# Antibody mutations against an Archaeoglobaceae thioredoxin domain protein

The target is a thioredoxin domain protein from Archaeoglobaceae.

Target sequence: MIKAIVFTSDSCPYCRIFEKIVLNELKRKFPIEFEVVNISKNPDLAEKFNIEIVPTLILVKDGKVIGGFMGFSDLKTAEAAIKKQLKANCYGKCP

Starting antibody Fv: VH: EVQLVQSGAEVKEPGSSVKVSCKASGGTSTSKIFSWVRQAPGQGLEWMGVINSAIGVVNYAQKFQGRVTITADESTTTVYMELSSLRSDDTALYYCARISFDEDGDPYVGFWFDPWGQGTLVTVSS VL: AIRMTQSPSSLSASVGDRVTITCRASQSIYSYLNWYQQKPGKAPKVLIYGASTLQSGVPSRFSGSGSGTDFTLTISRLQPEDFATYYCQQIYSMPLSFGGGTKVEIK

All structures and effects described here come from computation, not experiment.

## The H3 loop and its neighbors

Step 1 makes H:D106->E, H:P107->I and H:Y108->G (H: and L: mark the antibody chains, each numbered sequentially; target residues have no prefix). H:D106 only grazes S11, and the other two make no lasting contact. The trio is expected to enhance affinity and becomes the working design. H:E106 hydrogen-bonds to S11, H:I107 packs against I39, and H:G108 lies near E52 and V54. Longer reach and a more flexible loop may both help.

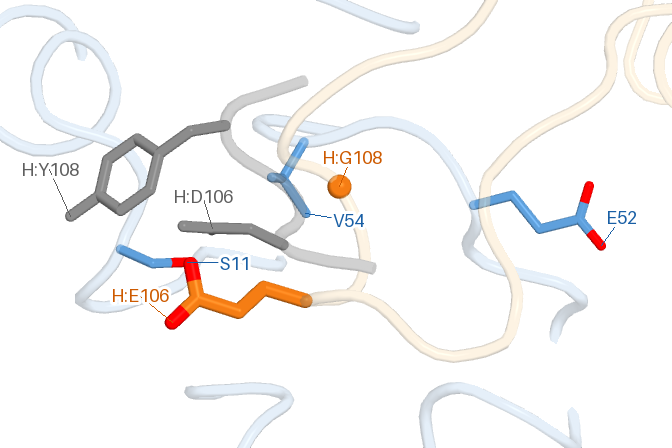
H:Y108->G and H:D106->E near S11, E52 and V54, with old side chains gray, new ones orange and target residues blue. Throughout, dashed lines are the polar contacts of just the one model drawn; the text follows the consensus of the predictions, so the two can differ.

Step 2 pairs H:F111->Y, which rests on I53, with L:S93->K, which brushes F72. The result is computed to be favorable, and both are kept. H:Y111 retains I53, while L:K93 packs against F72, probably through its long aliphatic stem. Their contributions cannot be separated.

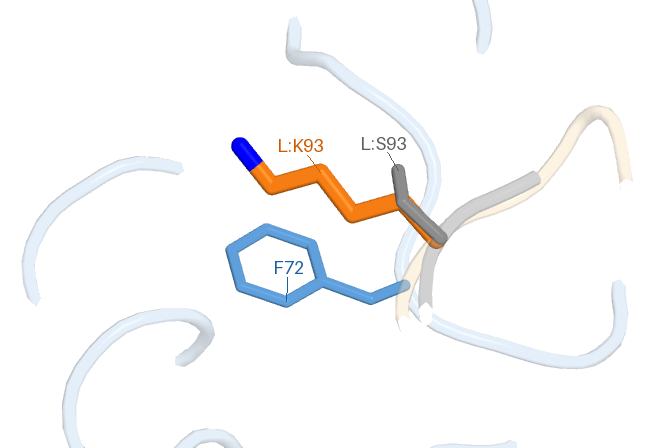
L:S93->K beside F72.

Step 3 introduces H:N59->W and L:K93->L. The asparagine touches F69 and M70 and hydrogen-bonds to the M70 backbone; the lysine touches F72. Predicted affinity falls, so the pair is dropped. H:L93's light-chain position still covers F72 and adds S73, but H:W59 shifts to S73 and T77. Losing the M70 backbone bond is a plausible cost.

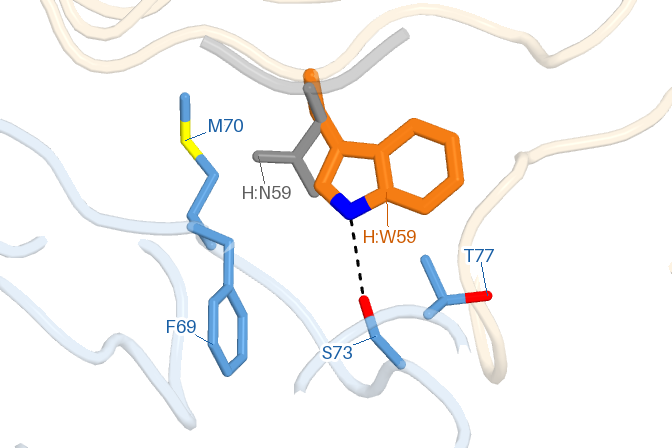
H:N59->W with F69, M70, S73 and T77.

In step 4, H:F101->K replaces a ring lying against E52. This mutation is expected to enhance affinity and joins the working design. The lysine makes no stable contact itself, but the H:K32 backbone now bonds to E52, and H:I99 and H:I107 pack on I53, while H:I33 leaves I53 and M70. Removing the ring may let the loops settle, and positive charge may suit the acidic E52.

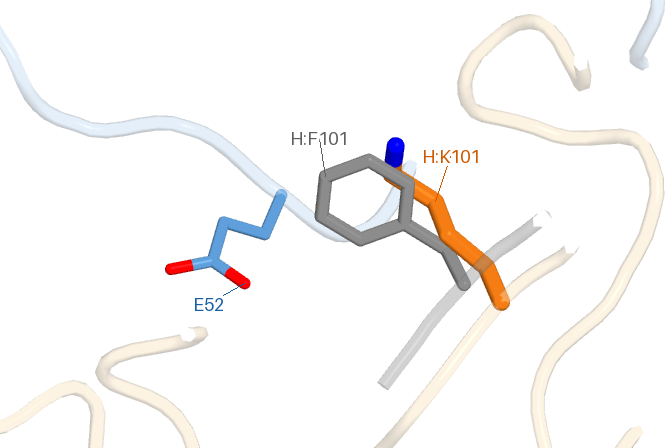
H:F101->K near E52.

## The surface around I53 and M70

Step 5 combines H:N52->G, H:Y111->D and L:Y32->H. H:N52 bonds to the N50 backbone and touches M70, H:Y111 covers I53, and L:Y32 meets Y14. The set is computed to be strongly unfavorable and is discarded. L:H32 keeps Y14, but the glycine loses the hydrogen bond and the aspartate leaves I53. A charge probably suits this hydrophobic spot poorly.

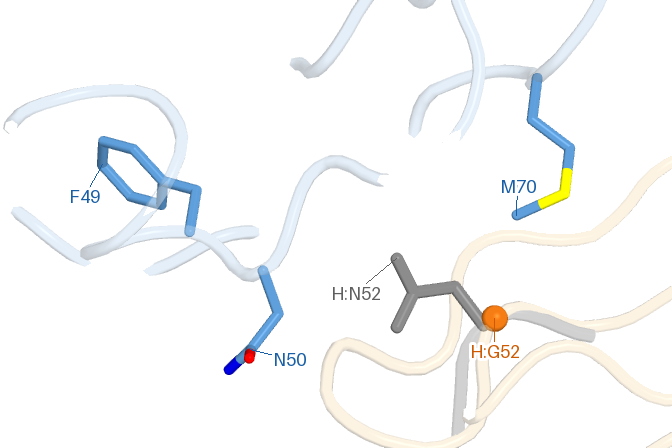
H:N52->G with F49, N50 and M70.

Step 6 tries H:I55->Y, H:Y111->W and L:M94->T. The old residues pack on V65, I53 and M70/G71, respectively, and L:M94 also shares a backbone hydrogen bond with F72. Together they are expected to reduce affinity sharply and are rejected. H:Y55 gains F49, H:W111 keeps I53, and L:T94 adds a bond to F72 but gives up M70 and G71. New hydrogen bonds may not repay lost packing, though no single mutation can be blamed.

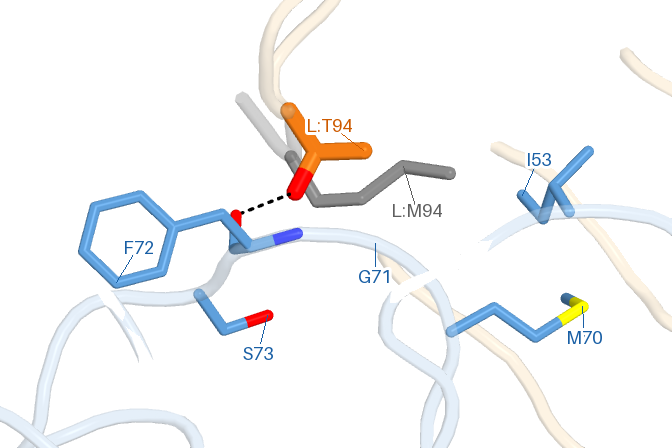
L:M94->T with M70, G71 and F72.

Step 7 is H:V57->I, at a valine lying across G68, F69 and M70. The computed effect is neutral, so valine stays. Isoleucine also reaches G67, suggesting that this strand has room for an extra methyl group but offers little reward.

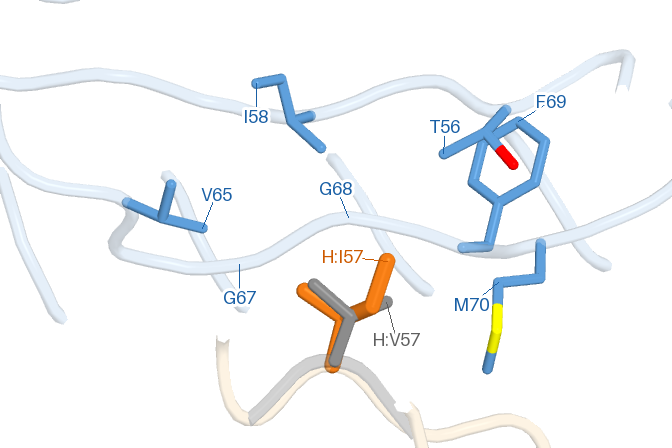
H:V57->I along G67, G68, F69 and M70.

## H3 and the loops bearing S9 and I53

Step 8, H:I107->V, shortens a residue that packs on E52, I53 and V54 and bonds through its backbone to S9. Expected affinity hardly moves, and isoleucine remains. Valine touches I39 and E52, while H:G108 gains a backbone bond to V54 and H:V109 meets C12. The loop appears to trade one set of contacts for another.

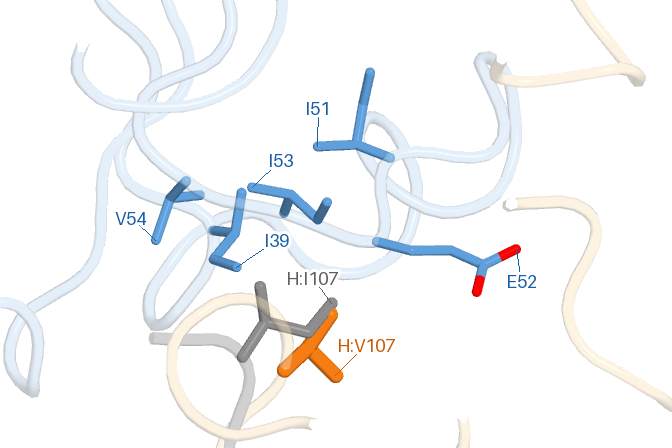
H:I107->V with I39, E52, I53 and V54.

Step 9 makes H:Y111->L alone, replacing the ring on I53. A large loss of affinity is predicted, and tyrosine is retained. Leucine still touches I53, but H:I99 no longer does, and H:I107 loses its bond to S9. A ring of suitable size may brace the loop in a way that leucine cannot.

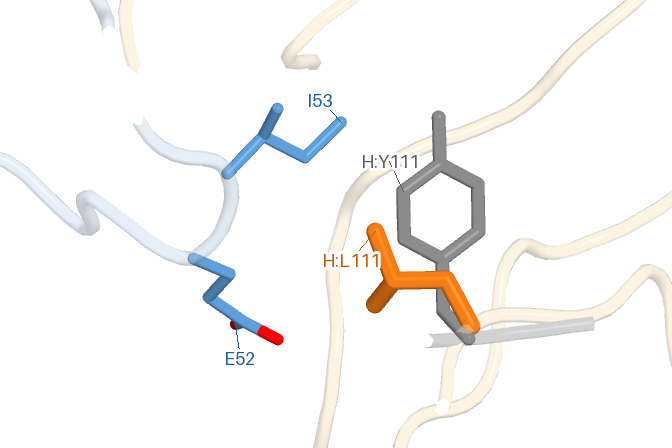
H:Y111->L beside E52 and I53.

## Around the M70 strand and the S11 loop

Step 10 brings together H:V57->L, H:G108->S and L:K93->S. The valine covers G68 through M70, the glycine skims S9, S11, C12, Y14 and V54, and the lysine packs on F72. The combination is computed to be highly unfavorable and is set aside. H:L57 adds G67, and L:S93 exchanges packing for a bond to the F72 backbone. H:S108 loses contact, and the H:E106–S11 and H:I107–S9 bonds break, perhaps because the loop needs glycine to fit.

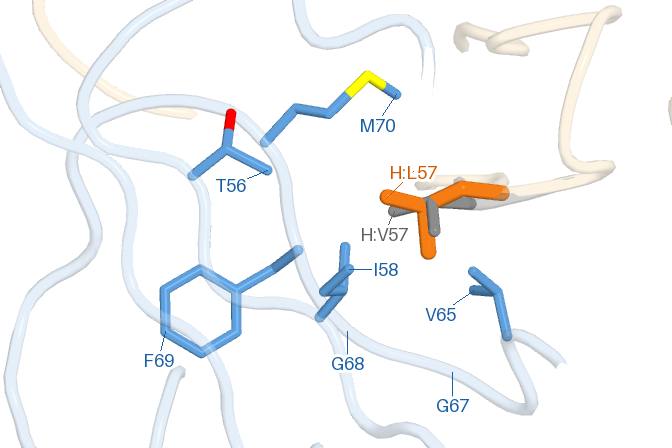
H:V57->L along G67, G68, F69 and M70.

In step 11, H:I51->W enlarges a residue that scarcely reaches M70. It is expected to reduce affinity and is not kept. Tryptophan comes no closer to useful packing. H:N52 gains a bond to N50, but the H:K32–E52 and H:I99–I53 contacts disappear, so the bulk may be displacing neighboring loops.

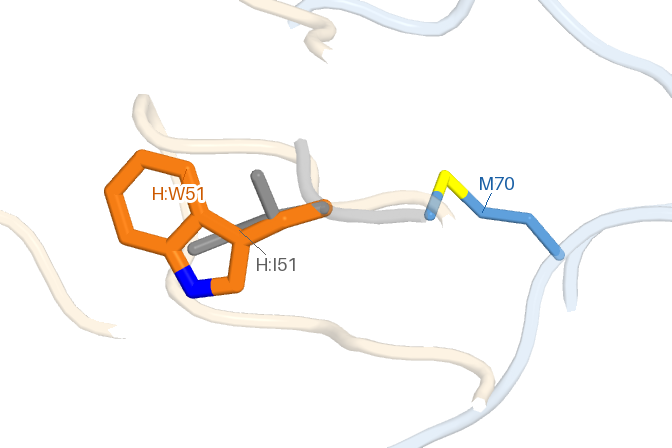
H:I51->W near M70.

Step 12, H:V109->T, alters a residue in glancing contact with S11. No real change is predicted, and the working design stands. The similarly shaped threonine is just as peripheral, and its hydroxyl finds no target partner.

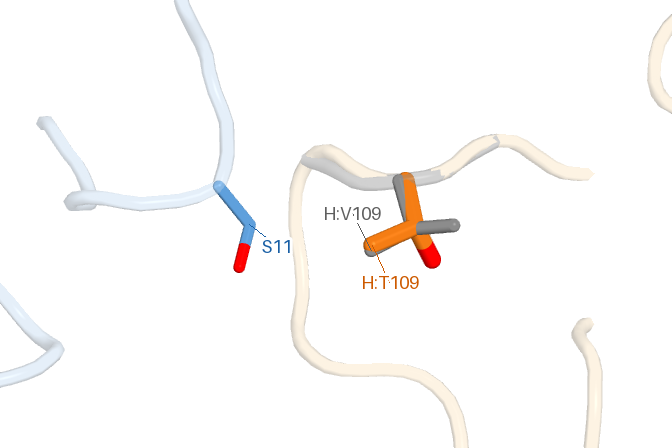
H:V109->T near S11.

Step 13 couples H:I99->V, which packs on I53, with H:G108->V, which skims the S11 loop and V54. The pair is computed to be unfavorable and is abandoned. H:V99 hardly reaches I53, H:V108 grazes only V54, and H:I107 loses S9 and V54. Shortening one residue while crowding the other probably loosens the fit.

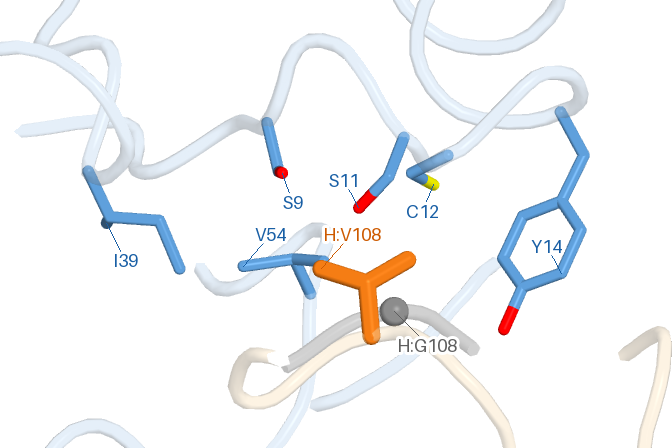
H:G108->V with S9, S11, C12, Y14 and V54.

## H1, H2 and the E52 region

Step 14 places H:V50->W at a contact with M70. Predicted affinity is about the same, so valine stays. Tryptophan spans I53 and M70, and H:K101 forms a salt bridge with E52, but H:I99 and H:I107 leave I53. Gains and losses seem to cancel.

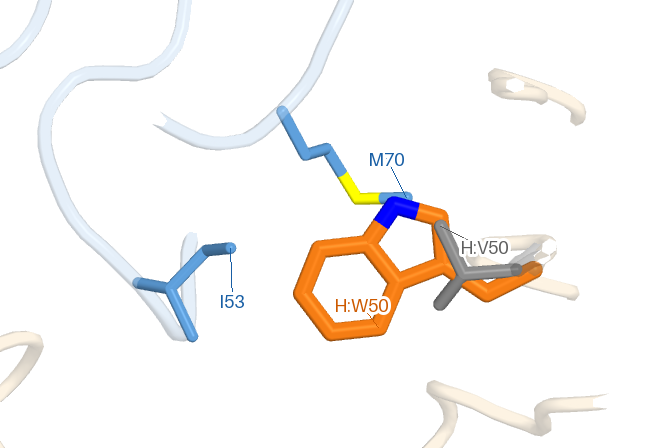
H:V50->W with I53 and M70.

Step 15 makes H:I33->L, H:N52->M and L:Y30->H. H:I33 touches E52, H:N52 holds the N50 backbone and M70, and L:Y30 brushes I17. These mutations are expected to reduce affinity greatly and are dropped. H:L33 keeps E52, L:H30 loses contact, and H:M52 packs on I51 and M70 but cannot replace the side-chain hydrogen bond. As in step 5, that loss may matter.

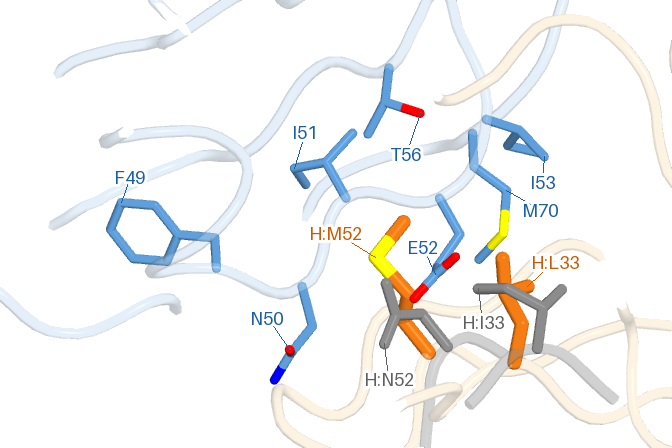
H:N52->M and H:I33->L with N50, I51, E52 and M70.

Step 16 tests H:I33->F and H:I107->Y. Both isoleucines touch E52, and H:I107 also holds I53, V54 and S9. The computed effect is very unfavorable, and neither is adopted. H:F33 spreads over N50, E52, I53 and M70, and H:Y107 gains S11 and I39 but leaves I53 and V54. H:S31 and H:K32 lose their bonds to E52, suggesting that the rings crowd this loop.

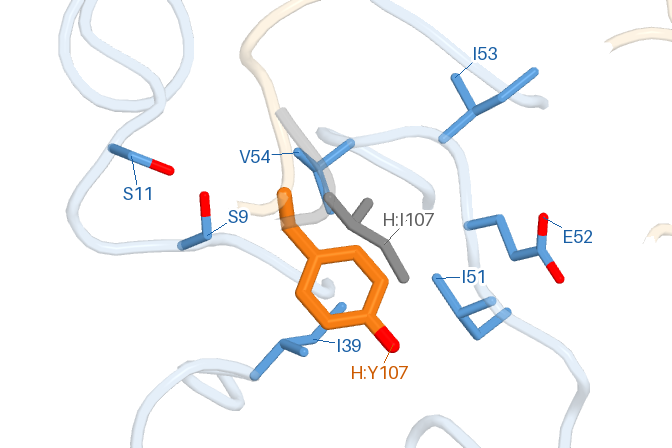
H:I107->Y with S9, S11, I39, E52, I53 and V54.

## What the target favors

The best design is the one reached in step 4, with predicted affinity far above the start and a confidently modelled interface. It carries H:F101->K, H:D106->E, H:P107->I, H:Y108->G, H:F111->Y and L:S93->K.

Final sequence: VH: EVQLVQSGAEVKEPGSSVKVSCKASGGTSTSKIFSWVRQAPGQGLEWMGVINSAIGVVNYAQKFQGRVTITADESTTTVYMELSSLRSDDTALYYCARISKDEDGEIGVGYWFDPWGQGTLVTVSS VL: AIRMTQSPSSLSASVGDRVTITCRASQSIYSYLNWYQQKPGKAPKVLIYGASTLQSGVPSRFSGSGSGTDFTLTISRLQPEDFATYYCQQIYKMPLSFGGGTKVEIK

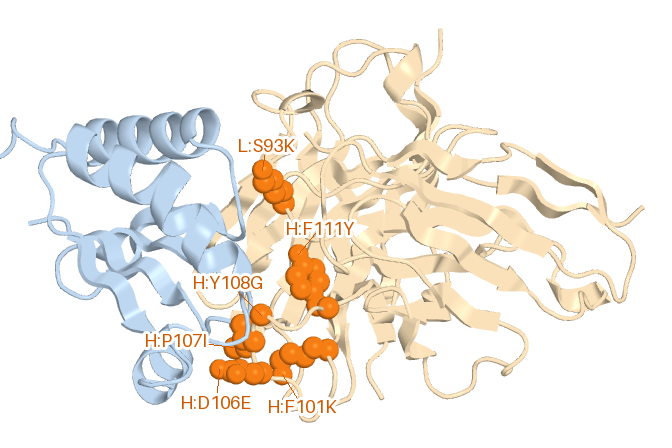
The final complex, with the target pale blue, the antibody pale orange and mutated side chains as orange spheres.

The predictions favor hydrophobic cover for I53, supplied by tyrosine at H:111 and aliphatic residues at H:99 and H:107. The G68–F72 stretch suits valine or isoleucine at H:57, methionine at L:94 and a long side chain at L:93, while L:Y32 and L:Y92 cover Y14.

On the polar side, they favor asparagines at H:52 and H:59 for the N50 and M70 backbones, and preserved bonds from H:S31 and H:K32 to E52. Lysine is preferred to phenylalanine at H:101. Glutamate at H:106 reaches S11 and S40, and glycine at H:108 appears to let the loop lie close.

The models argue against leucine at H:111, tryptophan at H:51, and combinations that remove the asparagines, enlarge H:108 or crowd E52 with rings. Extra contacts bring no predicted gain when they displace those already holding the interface.